# Designing a minibinder for an anti-sigma factor antagonist

The target was an anti-sigma factor antagonist from Bacteroidota.

Target sequence: MIFTYKSNSKDTVNVYSLRGELISKDQAAPLLEEVDTAISKNSTKILLNLSDLKYMNSSGLNVIINILTRARKAGGDLAICCVNKKINELLVITKLNSVFNVCDDEEKAVKLLSQ

Starting binder sequence: DPEEEEEELYLELISAILEFIDELAKNGGKLSEEEVEKYLREIKRLAKKLSKKLLRNAMKAMKALFKDEFGDKGEEFVKELEKVFEEVLKEKDQ

Structures and outcomes alike were computed rather than measured, with each change judged by its predicted interface.

1. The first candidate carried E8M, replacing a glutamate in binder helix 1 that had no steady contact with the target. Predicted binding was improved, and this became the working design. Met8 lay against target Thr69, Arg72 and Lys73, probably because a flexible nonpolar chain suits the threonine methyl group and the hydrocarbon stems of the basic residues.

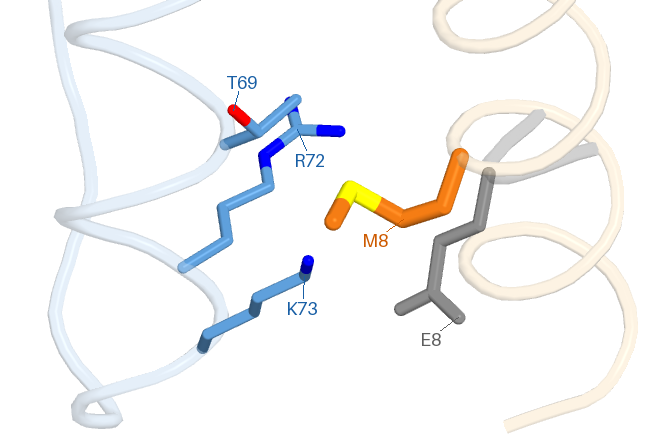
E8M, with the old side chain in gray, the new one in orange, and target Thr69, Arg72 and Lys73 in blue. In every panel, a dashed line is a polar contact in that particular model; the text goes by what most predictions agree on, which may be fewer bonds.

2. E7Q/S15H altered helix 1, where Glu7 formed a salt bridge with target Arg72 and touched Val99, and Ser15 hydrogen-bonded to target Asn62. The candidate scored below the working design. Gln7 bonded to the backbone of target Ser98, and His15 reached target Ile65 and Asn66. The lost salt bridge and reduced packing by binder Met8 may have outweighed these gains.

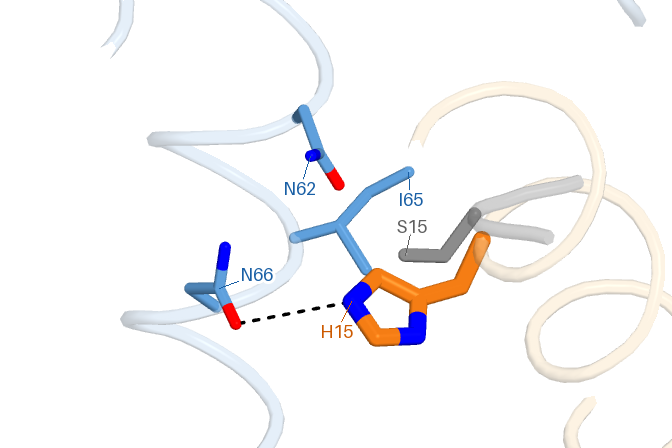
S15H beside target Asn62, Ile65 and Asn66.

3. Next came E4D/E19I/D22V/L65Y. In helix 1, Glu4 grazed target Arg72, Glu19 paired with target Lys25 and bonded to Asn62, and Asp22 bonded to target Ser59; in helix 3, Leu65 touched target Thr94. Predicted binding was much weaker. Tyr65 added contact with target Leu61, but Ile19 and Val22 gave up their predecessors' polar bonds. Greasy side chains may suit that polar patch poorly, although no change was isolated.

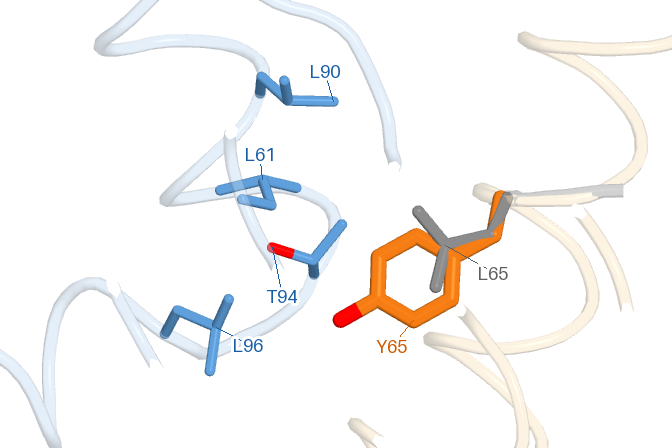
L65Y among target Leu61, Leu90, Thr94 and Leu96.

4. I14L/D22E made conservative changes in helix 1, where Ile14 rested on target Ile65 and Asp22 bonded to target Ser59. The pair came out ahead in the prediction and was carried forward. Leu14 now met target Leu96, and Glu22 bonded to the backbone of target Lys25, whose salt bridge with binder Glu19 lapsed. Either leucine's different branching or glutamate's longer reach could account for the gain.

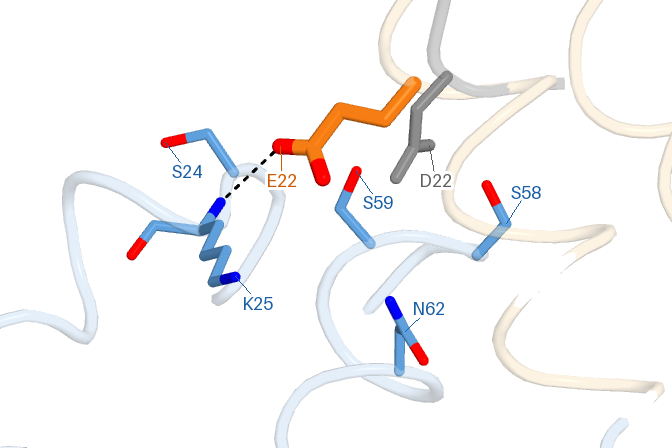
D22E with target Ser24, Lys25, Ser58, Ser59 and Asn62.

5. L54Y replaced a helix 3 leucine that had no lasting contact with the target. Predicted binding was essentially unchanged, and the working design stayed as it was. Tyr54 found no partner either, so its ring presumably had little to offer the interface.

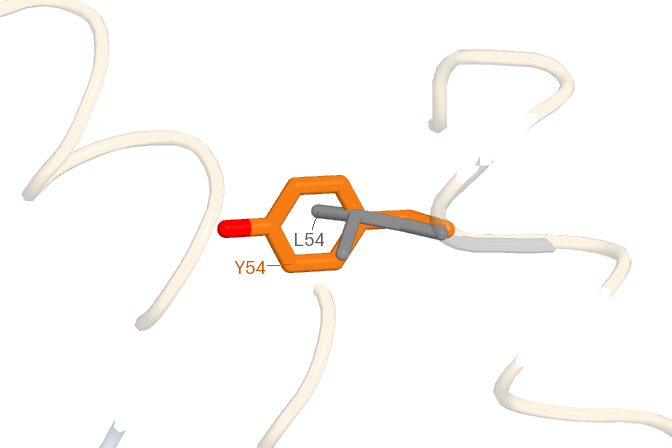
L54Y, with no target residue near enough to be drawn.

6. E19D shortened a helix 1 glutamate that now only brushed target Asn62. The candidate scored about level with the working design and was not kept. Asp19 formed a salt bridge with target Lys25 and a hydrogen bond with target Asn62. Such bonds may do little more than repay the cost of removing water from the groups involved.

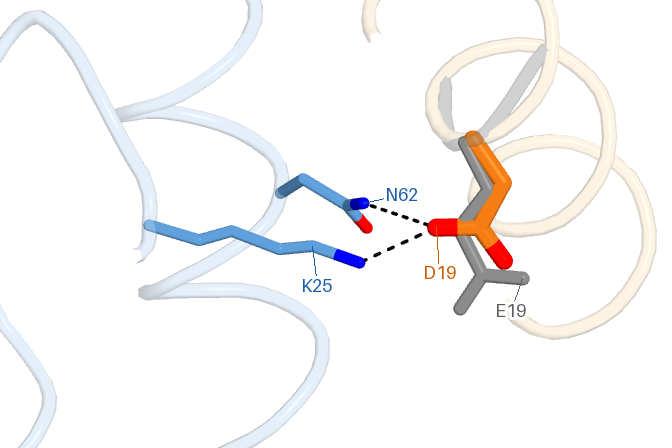
E19D beside target Lys25 and Asn62.

7. Y10E/S15L/L18Y/E19Y reworked helix 1. Tyr10 had bonded to the backbone of target Thr94 and leaned on Lys95 and Leu96; Ser15 had bonded to target Asn62, which Glu19 grazed; and Leu18 had covered target Ser58, Leu61 and Asn62. Predicted binding was greatly reduced. The binder could not be placed reliably, leaving no new contacts to interpret. Loss of the Tyr10 ring and crowding around target Asn62 were both possible causes.

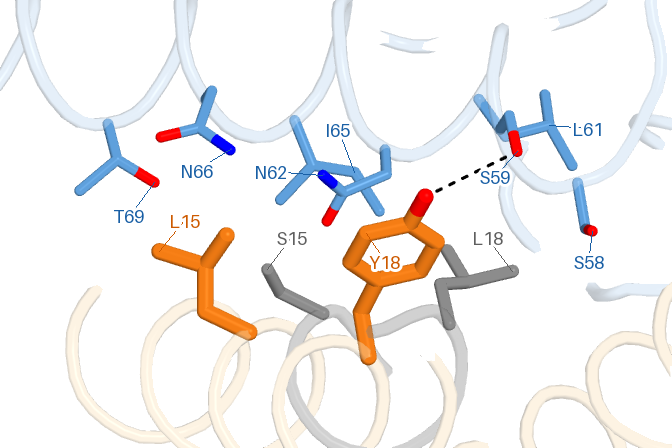
S15L/L18Y with target Ser58, Ser59, Leu61, Asn62, Ile65, Asn66 and Thr69.

8. The changes L11I/E12P/E22D/A61V spanned helices 1 and 3. Leu11 had nestled among target Ile65, Leu68, Thr69 and Val99, Glu12 had no steady partner, Glu22 bonded to the backbone of target Lys25, and Ala61 touched target Thr94. This candidate fell far behind in the prediction. Ile11 retained only target Val99, binder Met8 lost target Thr69 and Lys73, and Asp22 returned to target Ser59. Poorer filling of the hydrophobic patch and a proline disturbing the helix probably both contributed.

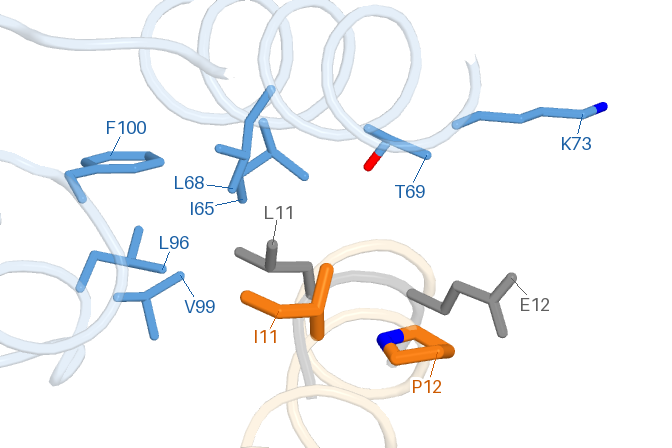
L11I/E12P with target Ile65, Leu68, Thr69, Lys73, Leu96, Val99 and Phe100.

9. N57D introduced a negative charge in helix 3, where binder Asn57 lay against target Lys95. It made no clear difference to predicted binding and was set aside. Asp57 touched the same lysine without forming a salt bridge, suggesting that a nearby opposite charge was not enough.

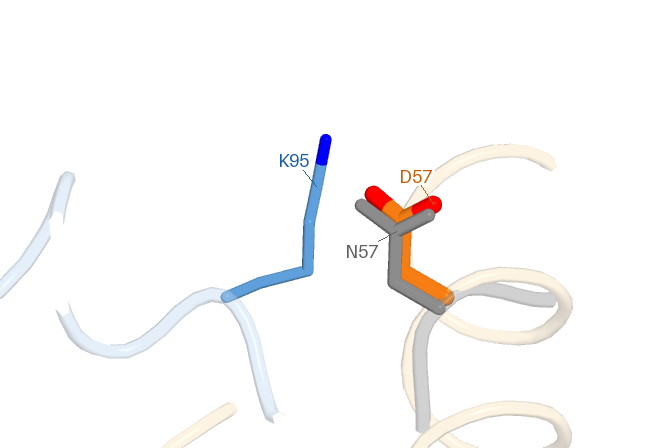
N57D beside target Lys95.

10. K30N/N57D combined the same change beside target Lys95 with replacement of binder Lys30, a loop residue with no steady target contact. Predicted binding stayed about the same, and neither was retained. Asp57 again rested on the lysine, while Asn30 remained out of contact, consistent with a minor role for that position.

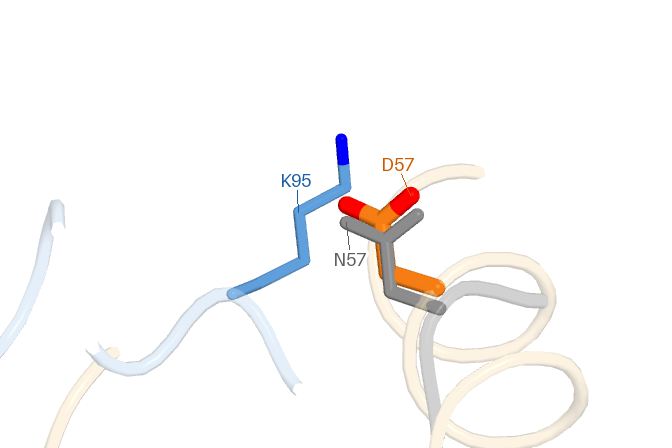
The N57D change of K30N/N57D, with target Lys95.

11. D1S/K48R altered the binder's first residue and a lysine in helix 2, neither of which engaged the target. The prediction put the candidate roughly even with the working design, which stood. Ser1 and Arg48 also lacked target partners, the likely reason they mattered so little.

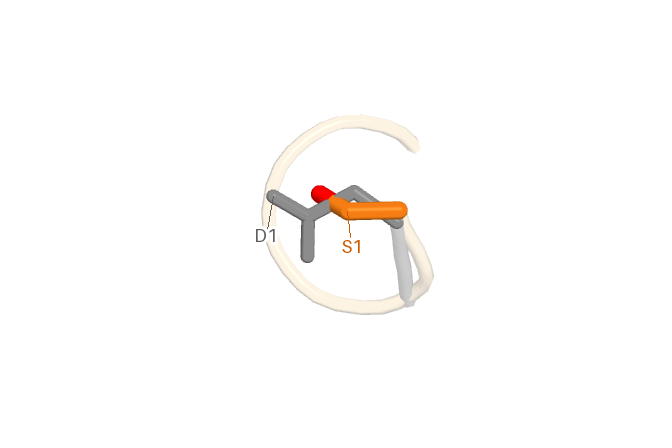
D1S, with no target residue close enough to show.

12. L18A/L54Y/D68L/E69D involved helices 1 and 3. Leu18 had covered target Ser58, Leu61 and Asn62, Leu54 had no partner, Asp68 skimmed target Tyr55, and Glu69 bonded to target Ser58. Predicted binding was stronger, and all four changes entered the working design. Binder Leu68 settled against target Tyr55, Asn57 and Leu90, while Asp69 bonded to both the backbone and side chain of target Ser58. Ala18 kept only target Asn62, but binder Ile21 and Leu65 now reached target Ser58. New nonpolar contact and a closer fit around that serine plausibly worked together; L54Y had been neutral alone.

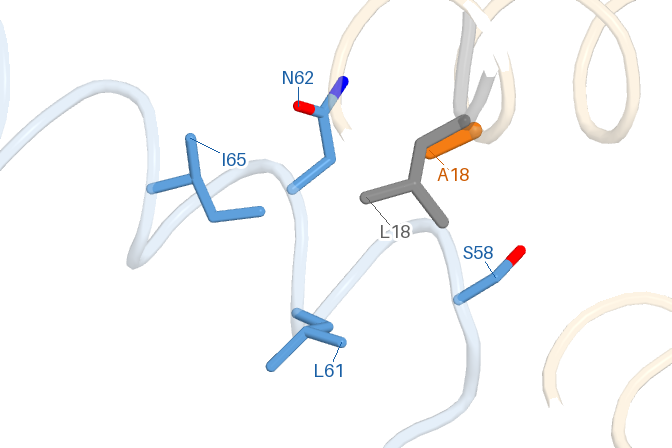
L18A with target Ser58, Leu61, Asn62 and Ile65.

13. In E12N/L14F/A61T/D69G, the outgoing Glu12 had grazed target Lys73, Leu14 touched target Leu96, Ala61 touched target Thr94, and Asp69 held target Ser58. The candidate scored far below the working design. Phe14 spread over target Leu61, Ile65, Thr94 and Leu96, and Thr61 bonded to the backbone of target Thr94. However, Gly69 made no steady contact, and binder Glu7 lost its salt bridge. Those losses, perhaps with glycine's weak helix preference, apparently outweighed the added packing.

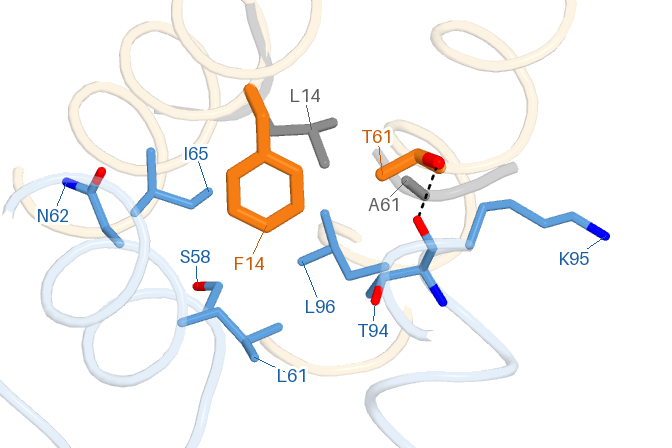
L14F/A61T with target Ser58, Leu61, Asn62, Ile65, Thr94, Lys95 and Leu96.

14. E5R/E23D/N57D/K63R changed polar residues on helices 1 and 3, of which only Asn57 touched the target, at Lys95. The set was expected neither to help nor to hurt, and was dropped. Asp57 preserved that contact and the others made none, so the altered charges probably had little to act on.

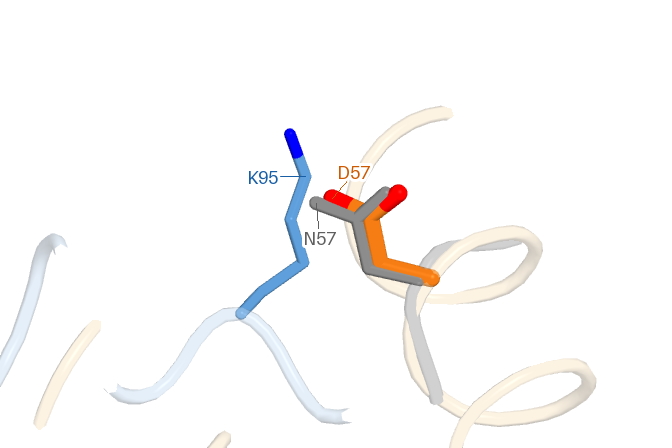
The N57D change of E5R/E23D/N57D/K63R, with target Lys95.

15. S15Q/A18L/E19N/D69L replaced Ser15 and Ala18, both against target Asn62, along with Glu19, now paired again with target Lys25, and Asp69, bonded to target Ser58. Predicted binding was sharply reduced. Gln15 and Asn19 hydrogen-bonded to target Asn62, and Leu18 touched target Ser58 and Asn62, but Leu69 found no partner and binder Ile21 lost target Ser58. Removal of the aspartate was again a likely cause, possibly compounded by renewed bulk at binder position 18.

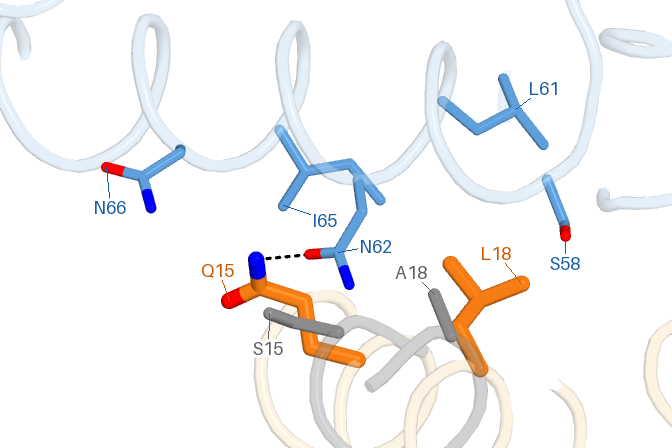
S15Q/A18L with target Ser58, Leu61, Asn62, Ile65 and Asn66.

16. A18Q/I21L/N57W/A61M changed residues in helices 1 and 3 that touched target Asn62, Ser58, Lys95 and Thr94, respectively. It came out behind in the prediction. Gln18 bonded to target Ser59 and Asn62, and Trp57 reached target Ser98, yet Leu21 only skimmed target Ser58, and binder Met8, Tyr10 and Leu11 all lost some packing. The larger side chains may have shifted helix 1 from its seat.

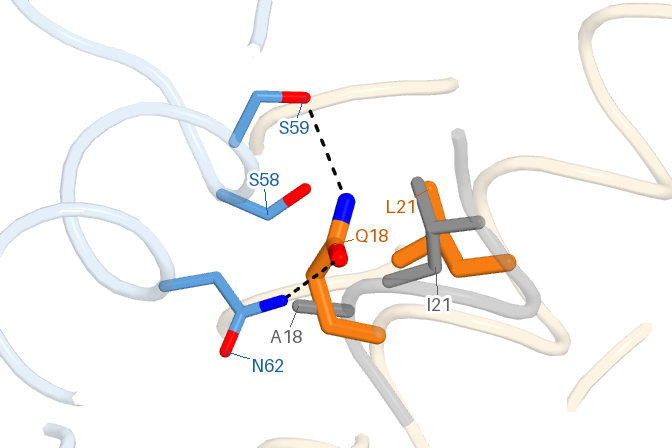
A18Q/I21L beside target Ser58, Ser59 and Asn62.

17. Y10W/L68S replaced binder Tyr10, which bonded to the backbone of target Thr94 and touched Leu96, and binder Leu68, which lay on target Tyr55, Asn57 and Leu90. The pair was expected to hurt binding. Both new residues made only glancing contacts, and the backbone bond disappeared. Tryptophan lacks tyrosine's hydroxyl and serine lacks leucine's nonpolar surface, so either could have been responsible.

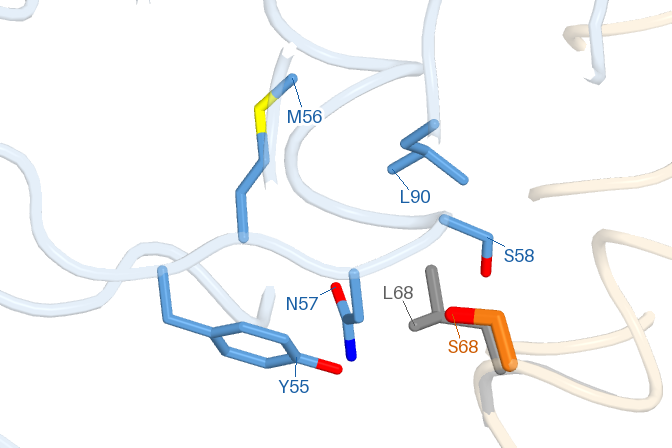
L68S with target Tyr55, Met56, Asn57, Ser58 and Leu90.

18. A18H put a ring in place of the helix 1 alanine that touched target Asn62. Predicted binding was weaker. His18 hydrogen-bonded to target Ser58, but binder Ile21 lost that serine, Leu11 lost target Thr69, and Glu22 lost the backbone of target Lys25. This single change suggested that bulk here cost more in neighboring contacts than it earned in new bonds.

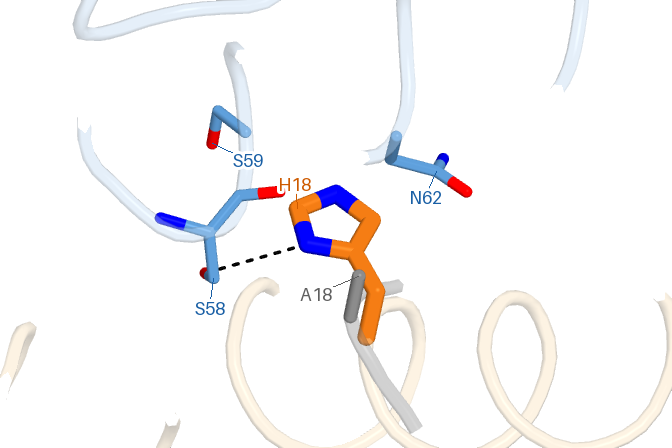
A18H beside target Ser58, Ser59 and Asn62.

19. S15T/K60A/A64I/D69Q altered Ser15, bonded to target Asn62, and three helix 3 residues: Lys60 grazed target Ile93, Ala64 rested on it, and Asp69 held target Ser58. The candidate scored far below the working design. Thr15 and Ile64 kept their predecessors' partners, whereas Gln69 bonded to target Asn57 instead of Ser58, and binder Glu7 lost its salt bridge. A neutral amide was probably a poor substitute for the carboxylate, though the other changes may have contributed.

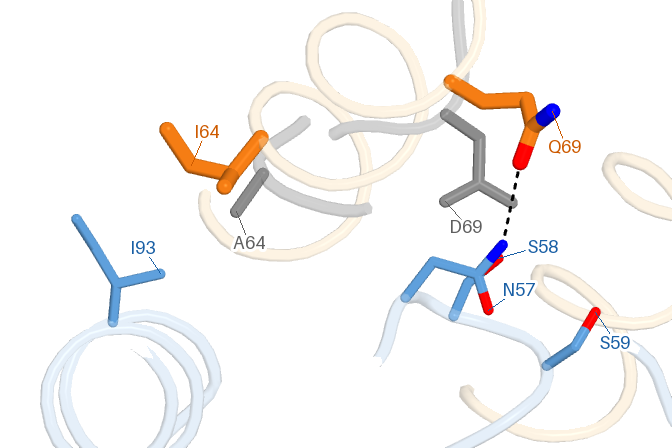
A64I/D69Q with target Asn57, Ser58, Ser59 and Ile93.

The best design was candidate 12, carrying E8M/I14L/L18A/D22E/L54Y/D68L/E69D. Its predicted binding was far stronger than that of the starting binder, and its interface was modelled with confidence.

Final binder sequence: DPEEEEEMLYLELLSAIAEFIEELAKNGGKLSEEEVEKYLREIKRLAKKLSKKYLRNAMKAMKALFKLDFGDKGEEFVKELEKVFEEVLKEKDQ

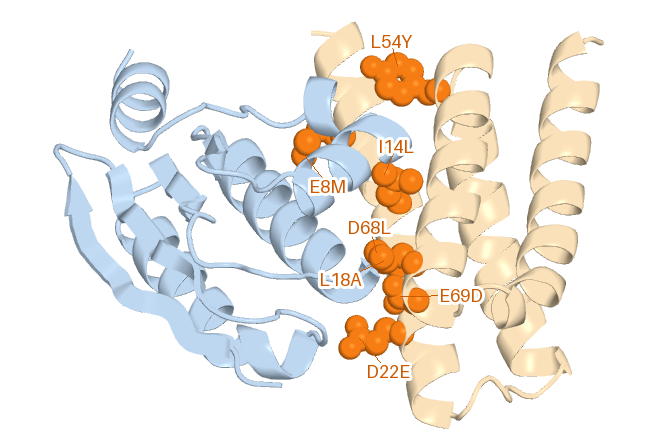
The final complex, with the target in pale blue, the binder in pale orange, and side chains that differ from the start as orange spheres.

The predictions favored a nonpolar face on binder helix 1, with Met8 against target Thr69, Arg72 and Lys73, Leu11 among target Ile65, Leu68 and Val99, and Leu14 on target Leu96. Polar bonds flanked it, from Glu7 to target Arg72, Tyr10 to the backbone of target Thr94, Ser15 to target Asn62, and Glu22 to target Lys25 and Ser59. A small residue was preferred at binder position 18. On helix 3, Ala61, Ala64 and Leu65 covered target Ile93 and Thr94, and the favored design placed Leu68 against target Tyr55 and Leu90, with Asp69 bonded to target Ser58. Of the retained changes, only E8M was shown to help the prediction on its own.

The predictions argued against bulk at binder position 18 and against giving up the acid at 69: every candidate lacking it fell far behind, though always with other changes. On similarly combined evidence, they disfavored proline within helix 1 and nonpolar residues at binder positions 19 and 22. Changes away from the interface, or a new charge beside target Lys95, offered no predicted gain.